Fitting a helix and a strand to a DUF3055 protein

An exposed strand edge offers backbone groups that need hydrogen-bond partners, while a nonpolar sheet face offers side chains that can be shielded from water. A site on the DUF3055 domain-containing protein from Bacillales presented both to a 91-residue minibinder. All structures here were computed, and effects on binding were inferred from those models, with nothing measured.

Target sequence: MKLDILLEEVERQQIGYHCIVSNSHRYDIAVTYSQQFLGKAMVTSIQNGRMVLLSQEDIGEEQYWATRLGIEVEDIEEFQSFFYMILQSQRLEEQY

Starting binder: MVVVKTFTVQVRVTVPAGADPEVIVAAFQQLMQRVIVVLRELRRKGKEPRRGTLEFRRILLNDKGGDDDDDDDDEEEVVLVFTIEVEDDDD

The predicted pose of the binder on its target:
Amino acid sequence: MKLDILLEEVERQQIGYHCIVSNSHRYDIAVTYSQQFLGKAMVTSIQNGRMVLLSQEDIGEEQYWATRLGIEVEDIEEFQSFFYMILQSQRLEEQY
Amino acid sequence: MVVVKTFTVQVRVTVPAGADPEVIVAAFQQLMQRVIVVLRELRRKGKEPRRGTLEFRRILLNDKGGDDDDDDDDEEEVVLVFTIEVEDDDD
């Protein structure tokens, strides 16, 4: 097999690891960003191995991401604040 | 003295050239599934990751070696490398 490289695209990103602790729950969350996600971040629950792509517009769909990520109802508001914080900073890094 | 140990997880997949973003997202999901195994093992051992880095590399390939369909089935190689740094705090 002969390989000719016509185009190479390289992206490097830092991955966010977060431990979110409520009264009696611990969530280990990985947040992965890539330009390939078209303005969304991949949020992964280490506990259940499930992932969702979230933008700021998706934060209001709390039943969707809370169910997939295994987030208890009483912790949803804390996660909404967390997502607003991390998804806002992702947009700022894309500017000059 | 602080010692940093590094764990590397890699996924390499071949996709159709110009693949839709959803195909690339699936490759990231494959990577993260392997990363989760490493992260759970580290947690089981009482170790915490400090820094994670992702390298995404997308390489357009133009030679499949077939006589048929070469020009409409170009492929890209997507290589994802995830690096996990862990502080080894041996006192």
């Amino acid at each position: 097999m002969k390989l000719d490289i016509l185009l190479e695209e390289v992206e490097r990103q830092q991955i966010g690891y977060h431990c979110i602790v409520s009264n009696s729950h611990r969530y280990d969350i990985a947040v992965t960003y890539s330009q390939q996600f078209l303005g969304k971040a991949m949020v992964t629950s280490i506990q259940n191995g499930r992932m969702v792509l979230l933008s700021q517009e998706d934060i209001g769909e709390e039943q969707y991401w809370a169910t997939r990520l295994g987030i208890e109802v009483e912790d949803i508001e804390e996660f909404q604040s967390f997502f607003y914080m991390i998804l806002q900073s992702q947009r700022l890094e894309e500017q000059y | 003295m602080v010692v940093v140990k590094t764990f590397t997880v890699q996924v390499r997949v071949t996709v159709p050239a110009g693949a839709d973003p959803e195909v690339i997202v699936a490759a990231f999901q494959q990577l993260m599934q392997r990363v989760i195994v490493v992260l759970r093992e580290l947690r089981r051992k009482g170790k915490e990751p400090r820094r994670g880095t992702l390298e995404f590399r997308r390489i357009l390939l133009n030679d499949k070696g077939g006589d048929d369909d070469d020009d409409d089935d170009d492929e890209e190689e997507v290589v994802l490398v995830f690096t996990i740094e862990v502080e080894d705090d041996d006192d």

In the starting model, the binder's first helix lay across target residues including F37, M42, T44, I46 and M51. Its second strand paired with the target's backbone between L6 and Q13. Each trial edited the best design so far and was compared with it.

With R40→V/F56→H installed, trial 1 was predicted to give a far inferior binder. No reliable complex emerged. In the binder's helix, R40 had hydrogen-bonded to the backbone of target I46 and Q47, which a valine side chain cannot do. In its strand, F56 had rested against target E11 and Q36. Either change could have been responsible.

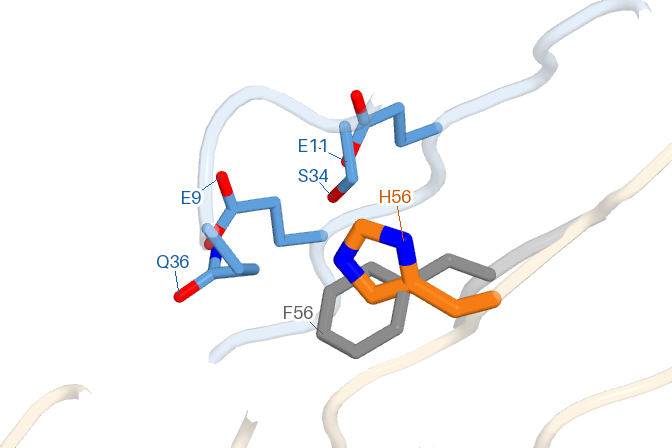
F56→H near target E9, E11, S34 and Q36, with the old side chain gray, the new one orange and target residues blue. The close-ups each come from a single predicted structure, whose polar contacts are dashed; the text counts only contacts that most of the models share.

When the binder carried L61→A in trial 2, its predicted affinity rose. Leucine and alanine at this strand position both touched target L3, so the contacts did not explain the gain. The edit was carried forward.

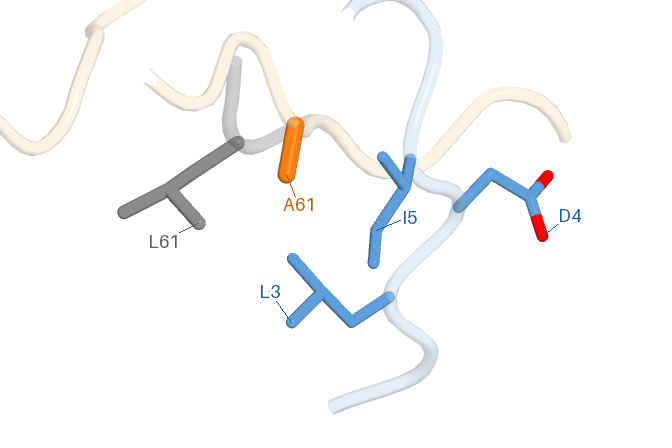
L61→A near target L3, D4 and I5.

In trial 3, F28→L/R43→K fell far behind the best design so far in predicted binding. The model gave no dependable arrangement. The binder's F28 had spread its ring over target S34, Q36, F37 and M42, while R43, further along the helix, had formed a salt bridge with target D28. Leucine covers less surface and lysine has less reach, but their effects could not be separated.

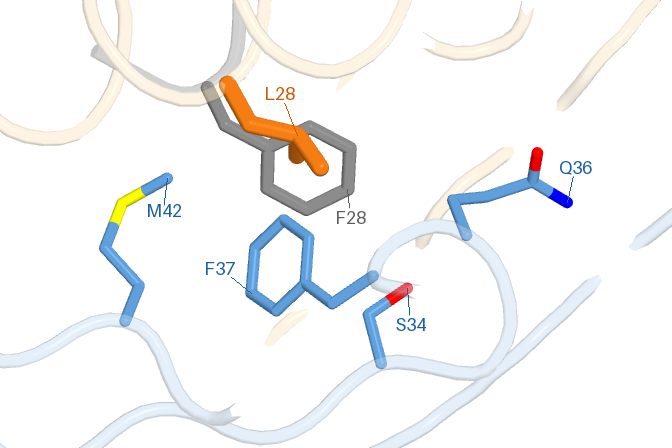
F28→L near target S34, Q36, F37 and M42.

F56→N, in trial 4, destabilized the modelled complex. Asparagine kept the backbone hydrogen bond to target E11 and added a bond to target Q36, but lost the ring's contact with target E9, E11 and Q36. Even polar side chains have nonpolar stems, and covering these was apparently worth more than the new bond.

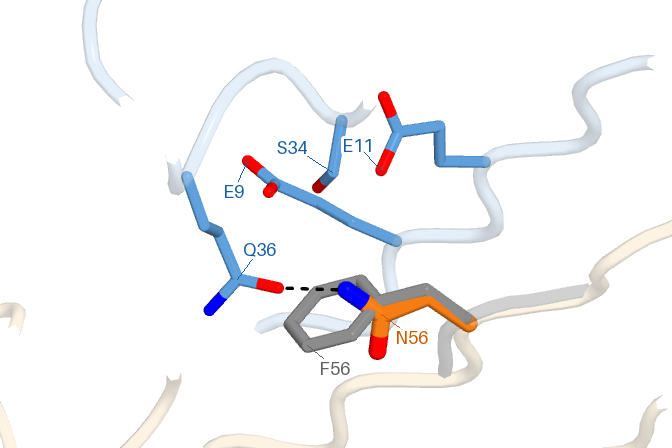
F56→N near target E9, E11, S34 and Q36.

With R50→K in trial 5, the binder was expected to bind about equally well. Neither side chain at this loop position made lasting contact with the target, and the charge was conserved. The edit was not kept.

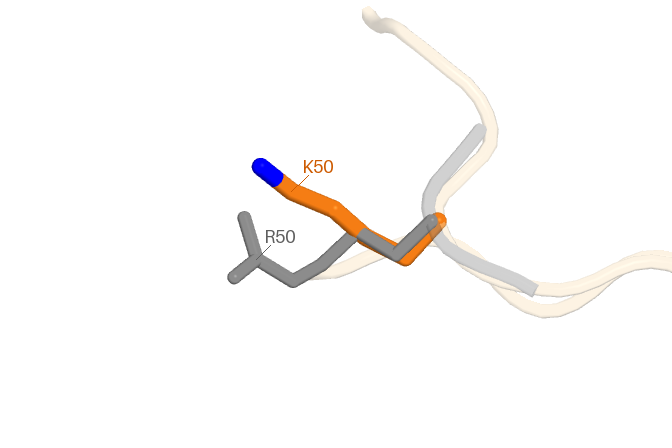
R50→K, with no target residue close enough to be drawn.

Once L39→D/F56→Y/L60→I/K64→S was made in trial 6, the predicted interaction was roughly preserved. The binder's Y56 still lay against target E11 and Q36, suggesting that a similar ring could serve. In its helix, D39 exchanged nonpolar contact with target Y17 for a hydrogen bond. Binder I60 retained the backbone bonds to target L6 and L7, while the loop's S64 lost contact with target D4. Gains and losses may have cancelled, and the set was not kept.

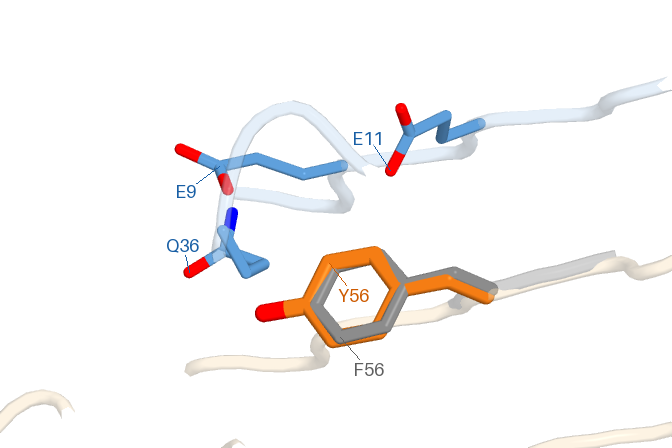
F56→Y near target E9, E11 and Q36.

With V25→I/L39→R/A61→I/I84→E installed, trial 7 gave a binder predicted to be inferior. Binder I25 and I61 kept their predecessors' partners, and position 84 still only grazed target Y17. However, binder R39 lost target I46, and binder P49 lost target Y17. Poorer coverage of this patch was a plausible cause, although no edit was isolated.

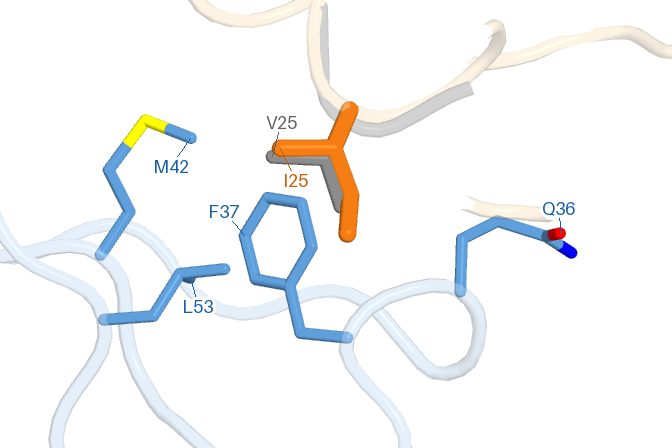
V25→I near target Q36, F37, M42 and L53.

When the binder carried I36→Q/E55→H/F56→K/R58→H in trial 8, its predicted affinity fell steeply. No trustworthy complex remained. The helix's I36 had supplied nonpolar contact with target T44, I46 and G49. The strand edits removed the ring at 56, the acid paired with target R12 and the arginine bonded to target Q36, leaving several possible causes.

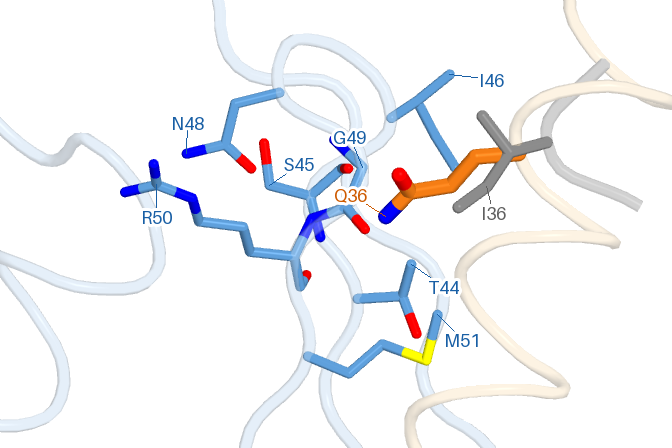
I36→Q, laid onto the earlier design's pose, near target T44, I46, G49 and M51.

In trial 9, F56→S underperformed the best design so far in predicted binding. Like asparagine, serine preserved the backbone bond to target E11 and hydrogen-bonded to target Q36. Neighboring binder residues gained some contact, yet this apparently could not make up for the missing ring.

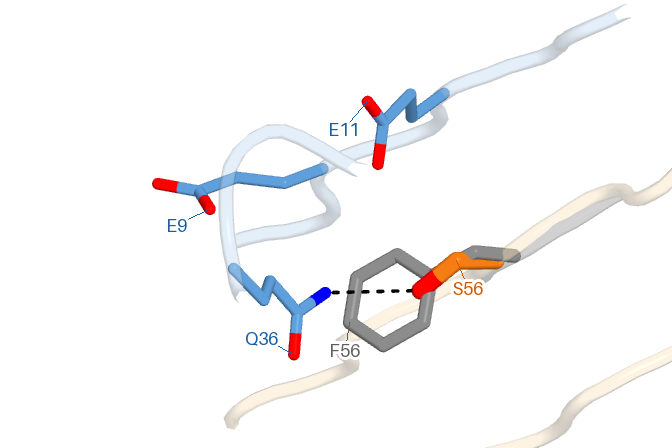
F56→S near target E9, E11 and Q36.

L54→I/I59→S/N62→V/E75→F, in trial 10, stabilized the modelled complex. The binder's I54, S59 and V62 kept their partners along the paired strand. F75, on its third strand, reached target L3, and binder K64 gained a backbone bond to target K2, although binder L60 and A61 lost some contact. Isoleucine and valine branch close to the backbone and favor strands, which may have helped extend the pairing. No edit could be credited alone, and all four were carried forward.

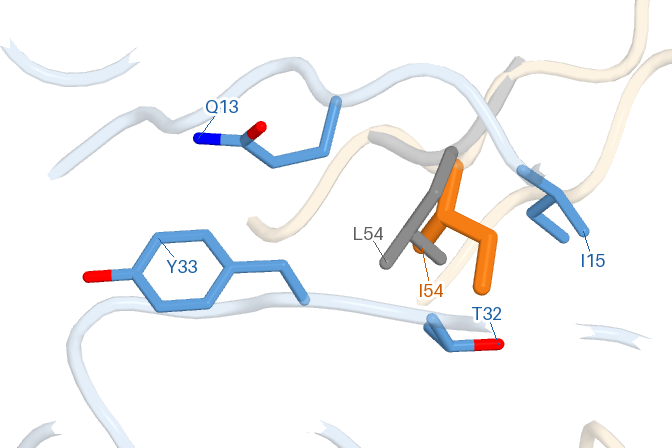
L54→I near target Q13, I15, T32 and Y33.

With R51→E in trial 11, the binder was expected to bind about as well as before. The loop arginine had only brushed target Q14, and glutamate found no stable partner. Reversing this peripheral charge seemed to matter little, even though binder K64 lost its bond to target K2. The edit was not kept.

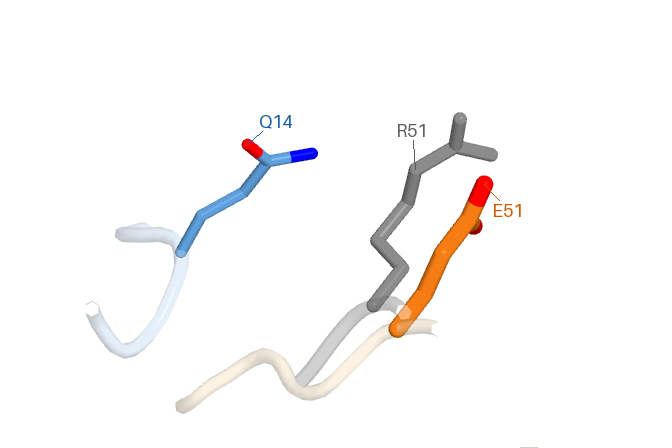
R51→E near target Q14.

Once M32→A was made in trial 12, the predicted interaction was severely undermined. The model could no longer place the binder with confidence. Methionine had reached from the helix to target T44 and M51, and a lone methyl group probably left that space unfilled. This single edit tied the loss directly to position 32.

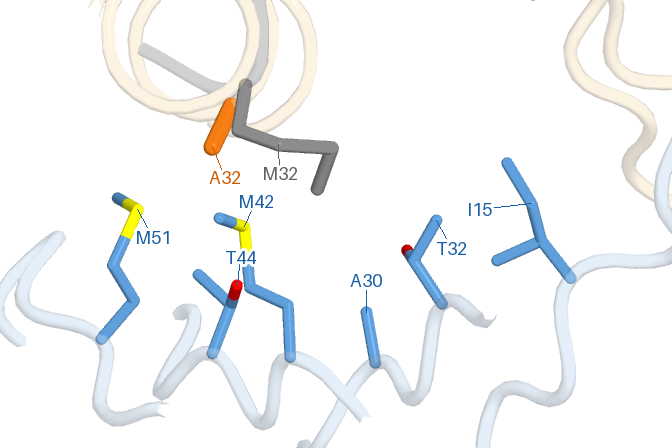
M32→A near target M42, T44 and M51.

With I24→K/L39→V/P49→E/L60→A installed, trial 13 was predicted to give a much poorer binder. No credible complex was found. The set put charges where binder I24 and P49 had touched target Q36 and Y17, and shortened binder L39 beside target Y17 and I46. Binder L60 had bonded through its backbone, which alanine could in principle also do. The cause remained unresolved.

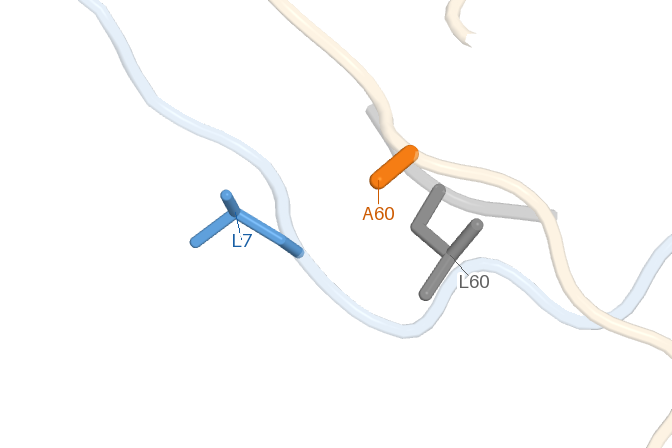
L60→A near target L7.

When the binder carried P21→K/V25→L/R40→Q/R50→K in trial 14, its predicted affinity dropped sharply. Binder K21 met target L38, and L25 retained target F37 and L53, but binder F28 and Q29 lost target M42. Binder Q40 bonded to the backbone of target I46 but no longer to Q47. Since R50→K alone had made little difference, the helix edits were the likelier cause.

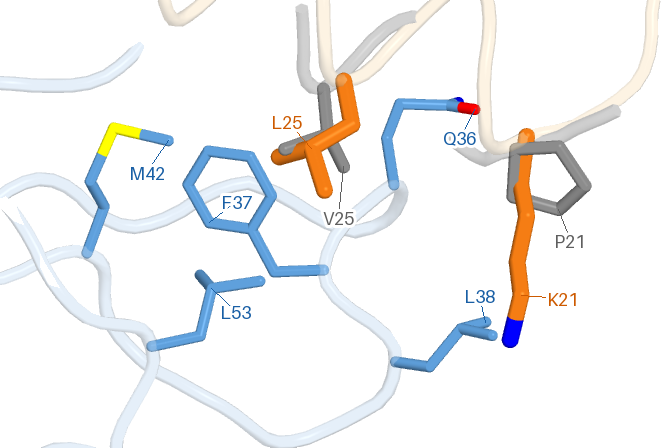
V25→L and P21→K near target F37, L38, M42 and L53.

In trial 15, R58→K/I84→T outperformed the best design so far in predicted binding. The binder's K58 gave up arginine's hydrogen bond to target Q36 and formed a salt bridge with target E9, its backbone partner. On the third strand, T84 hydrogen-bonded to target Y17, where isoleucine had made no lasting contact. Either polar pairing might have outweighed the contacts that binder K64 and F75 lost with target D4 and L3. Both edits were carried forward.

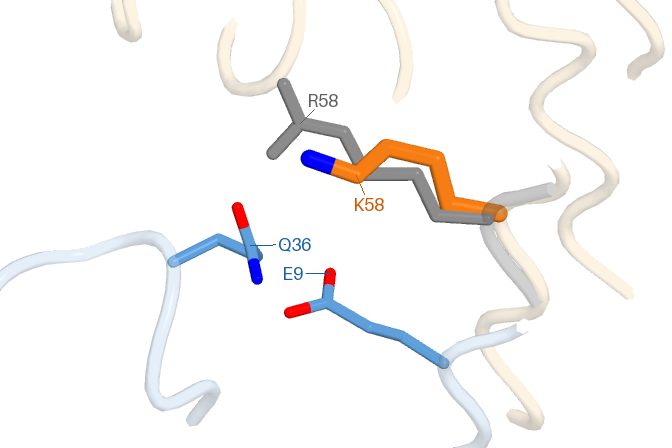
R58→K near target E9 and Q36.

I24→V/R40→Q, in trial 16, greatly destabilized the modelled complex. Binder V24 still touched target Q36, but Q40 again missed the backbone of target Q47. Binder P21 and V25 also lost target L38, F37 and L53, suggesting that the helix sat less well, through either edit or both.

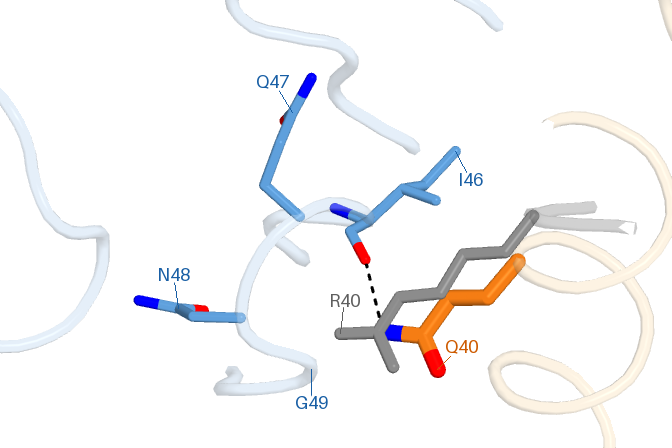
R40→Q near target I46, Q47, N48 and G49.

With F28→K/A61→E/V62→P/D63→E in trial 17, the binder was expected to bind far worse. Its position on the target became uncertain. Lysine put a charge where the binder's ring had met target F37 and M42. Binder V62 had bonded to the backbone of target D4, and proline, lacking an amide hydrogen, suits strand pairing poorly. The flanking glutamates could also have contributed.

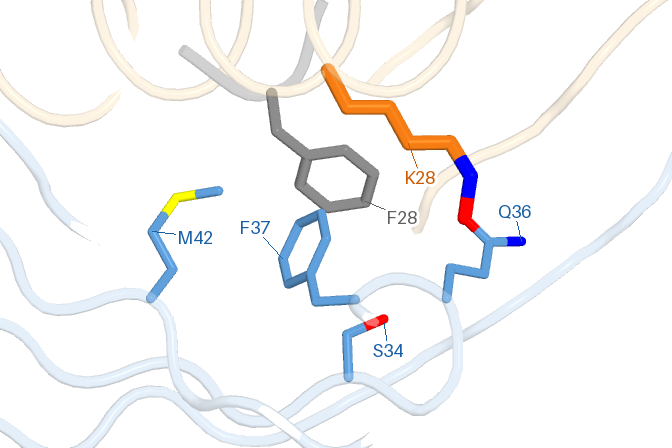
F28→K near target S34, Q36, F37 and M42.

Once Q29→M/R34→E/R40→Q/L60→I was made in trial 18, the predicted interaction was greatly weakened. Binder M29 traded target M42 for L53, position 34 remained without a partner, and I60 kept its backbone bonds. Binder Q40 once more missed target Q47, while other helix contacts shifted. Every variant lacking R40 had fared much worse in the models, which implicated the arginine, although it was never edited alone.

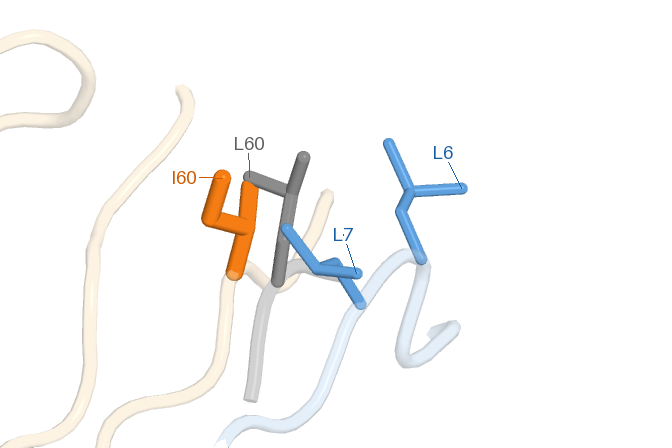
L60→I near target L6 and L7.

The overall best design came from trial 15. It carried L54→I/R58→K/I59→S/L61→A/N62→V/E75→F/I84→T, formed a confidently modelled interface and was predicted to bind far better than the start.

Final binder: MVVVKTFTVQVRVTVPAGADPEVIVAAFQQLMQRVIVVLRELRRKGKEPRRGTIEFRKSLAVDKGGDDDDDDDDFEEVVLVFTTEVEDDDD

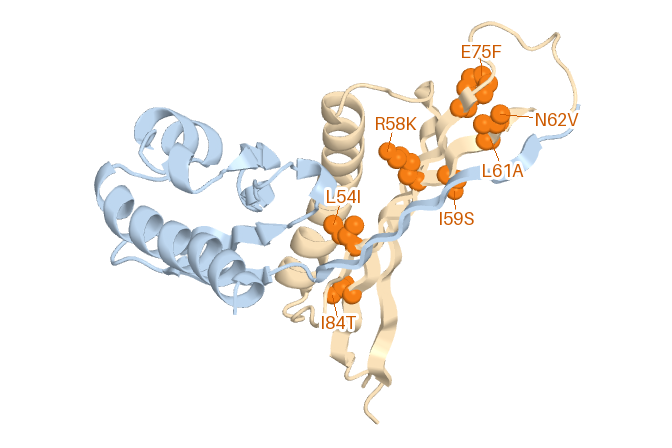
The whole final complex, with the target pale blue, the binder pale orange and side chains that differ from the start as orange spheres.

For this target, the predictions favored a helix with substantial nonpolar side chains against the sheet. The clearest case was binder M32, beside target T44 and M51. Combined edits also supported keeping the binder's ring at 28, branched nonpolar residue at 36 and arginine at 40, which reached the backbone of target I46 and Q47.

Along the edge, they favored continuous backbone pairing from binder 54 to 64, with phenylalanine, or possibly tyrosine, at 56 against target E11 and Q36. Isoleucine at binder 54 and valine at 62 belonged to a favorable set, alanine was preferred to leucine at 61, and lysine at 58 with threonine at 84 supplied partners for target E9 and Y17. Binder loop positions 50 and 51 tolerated the changes tried. The predictions argued against shrinking binder M32 or replacing F56 with a small polar residue and, less directly, against losing R40, putting a charge at 28 or placing proline in the paired strand.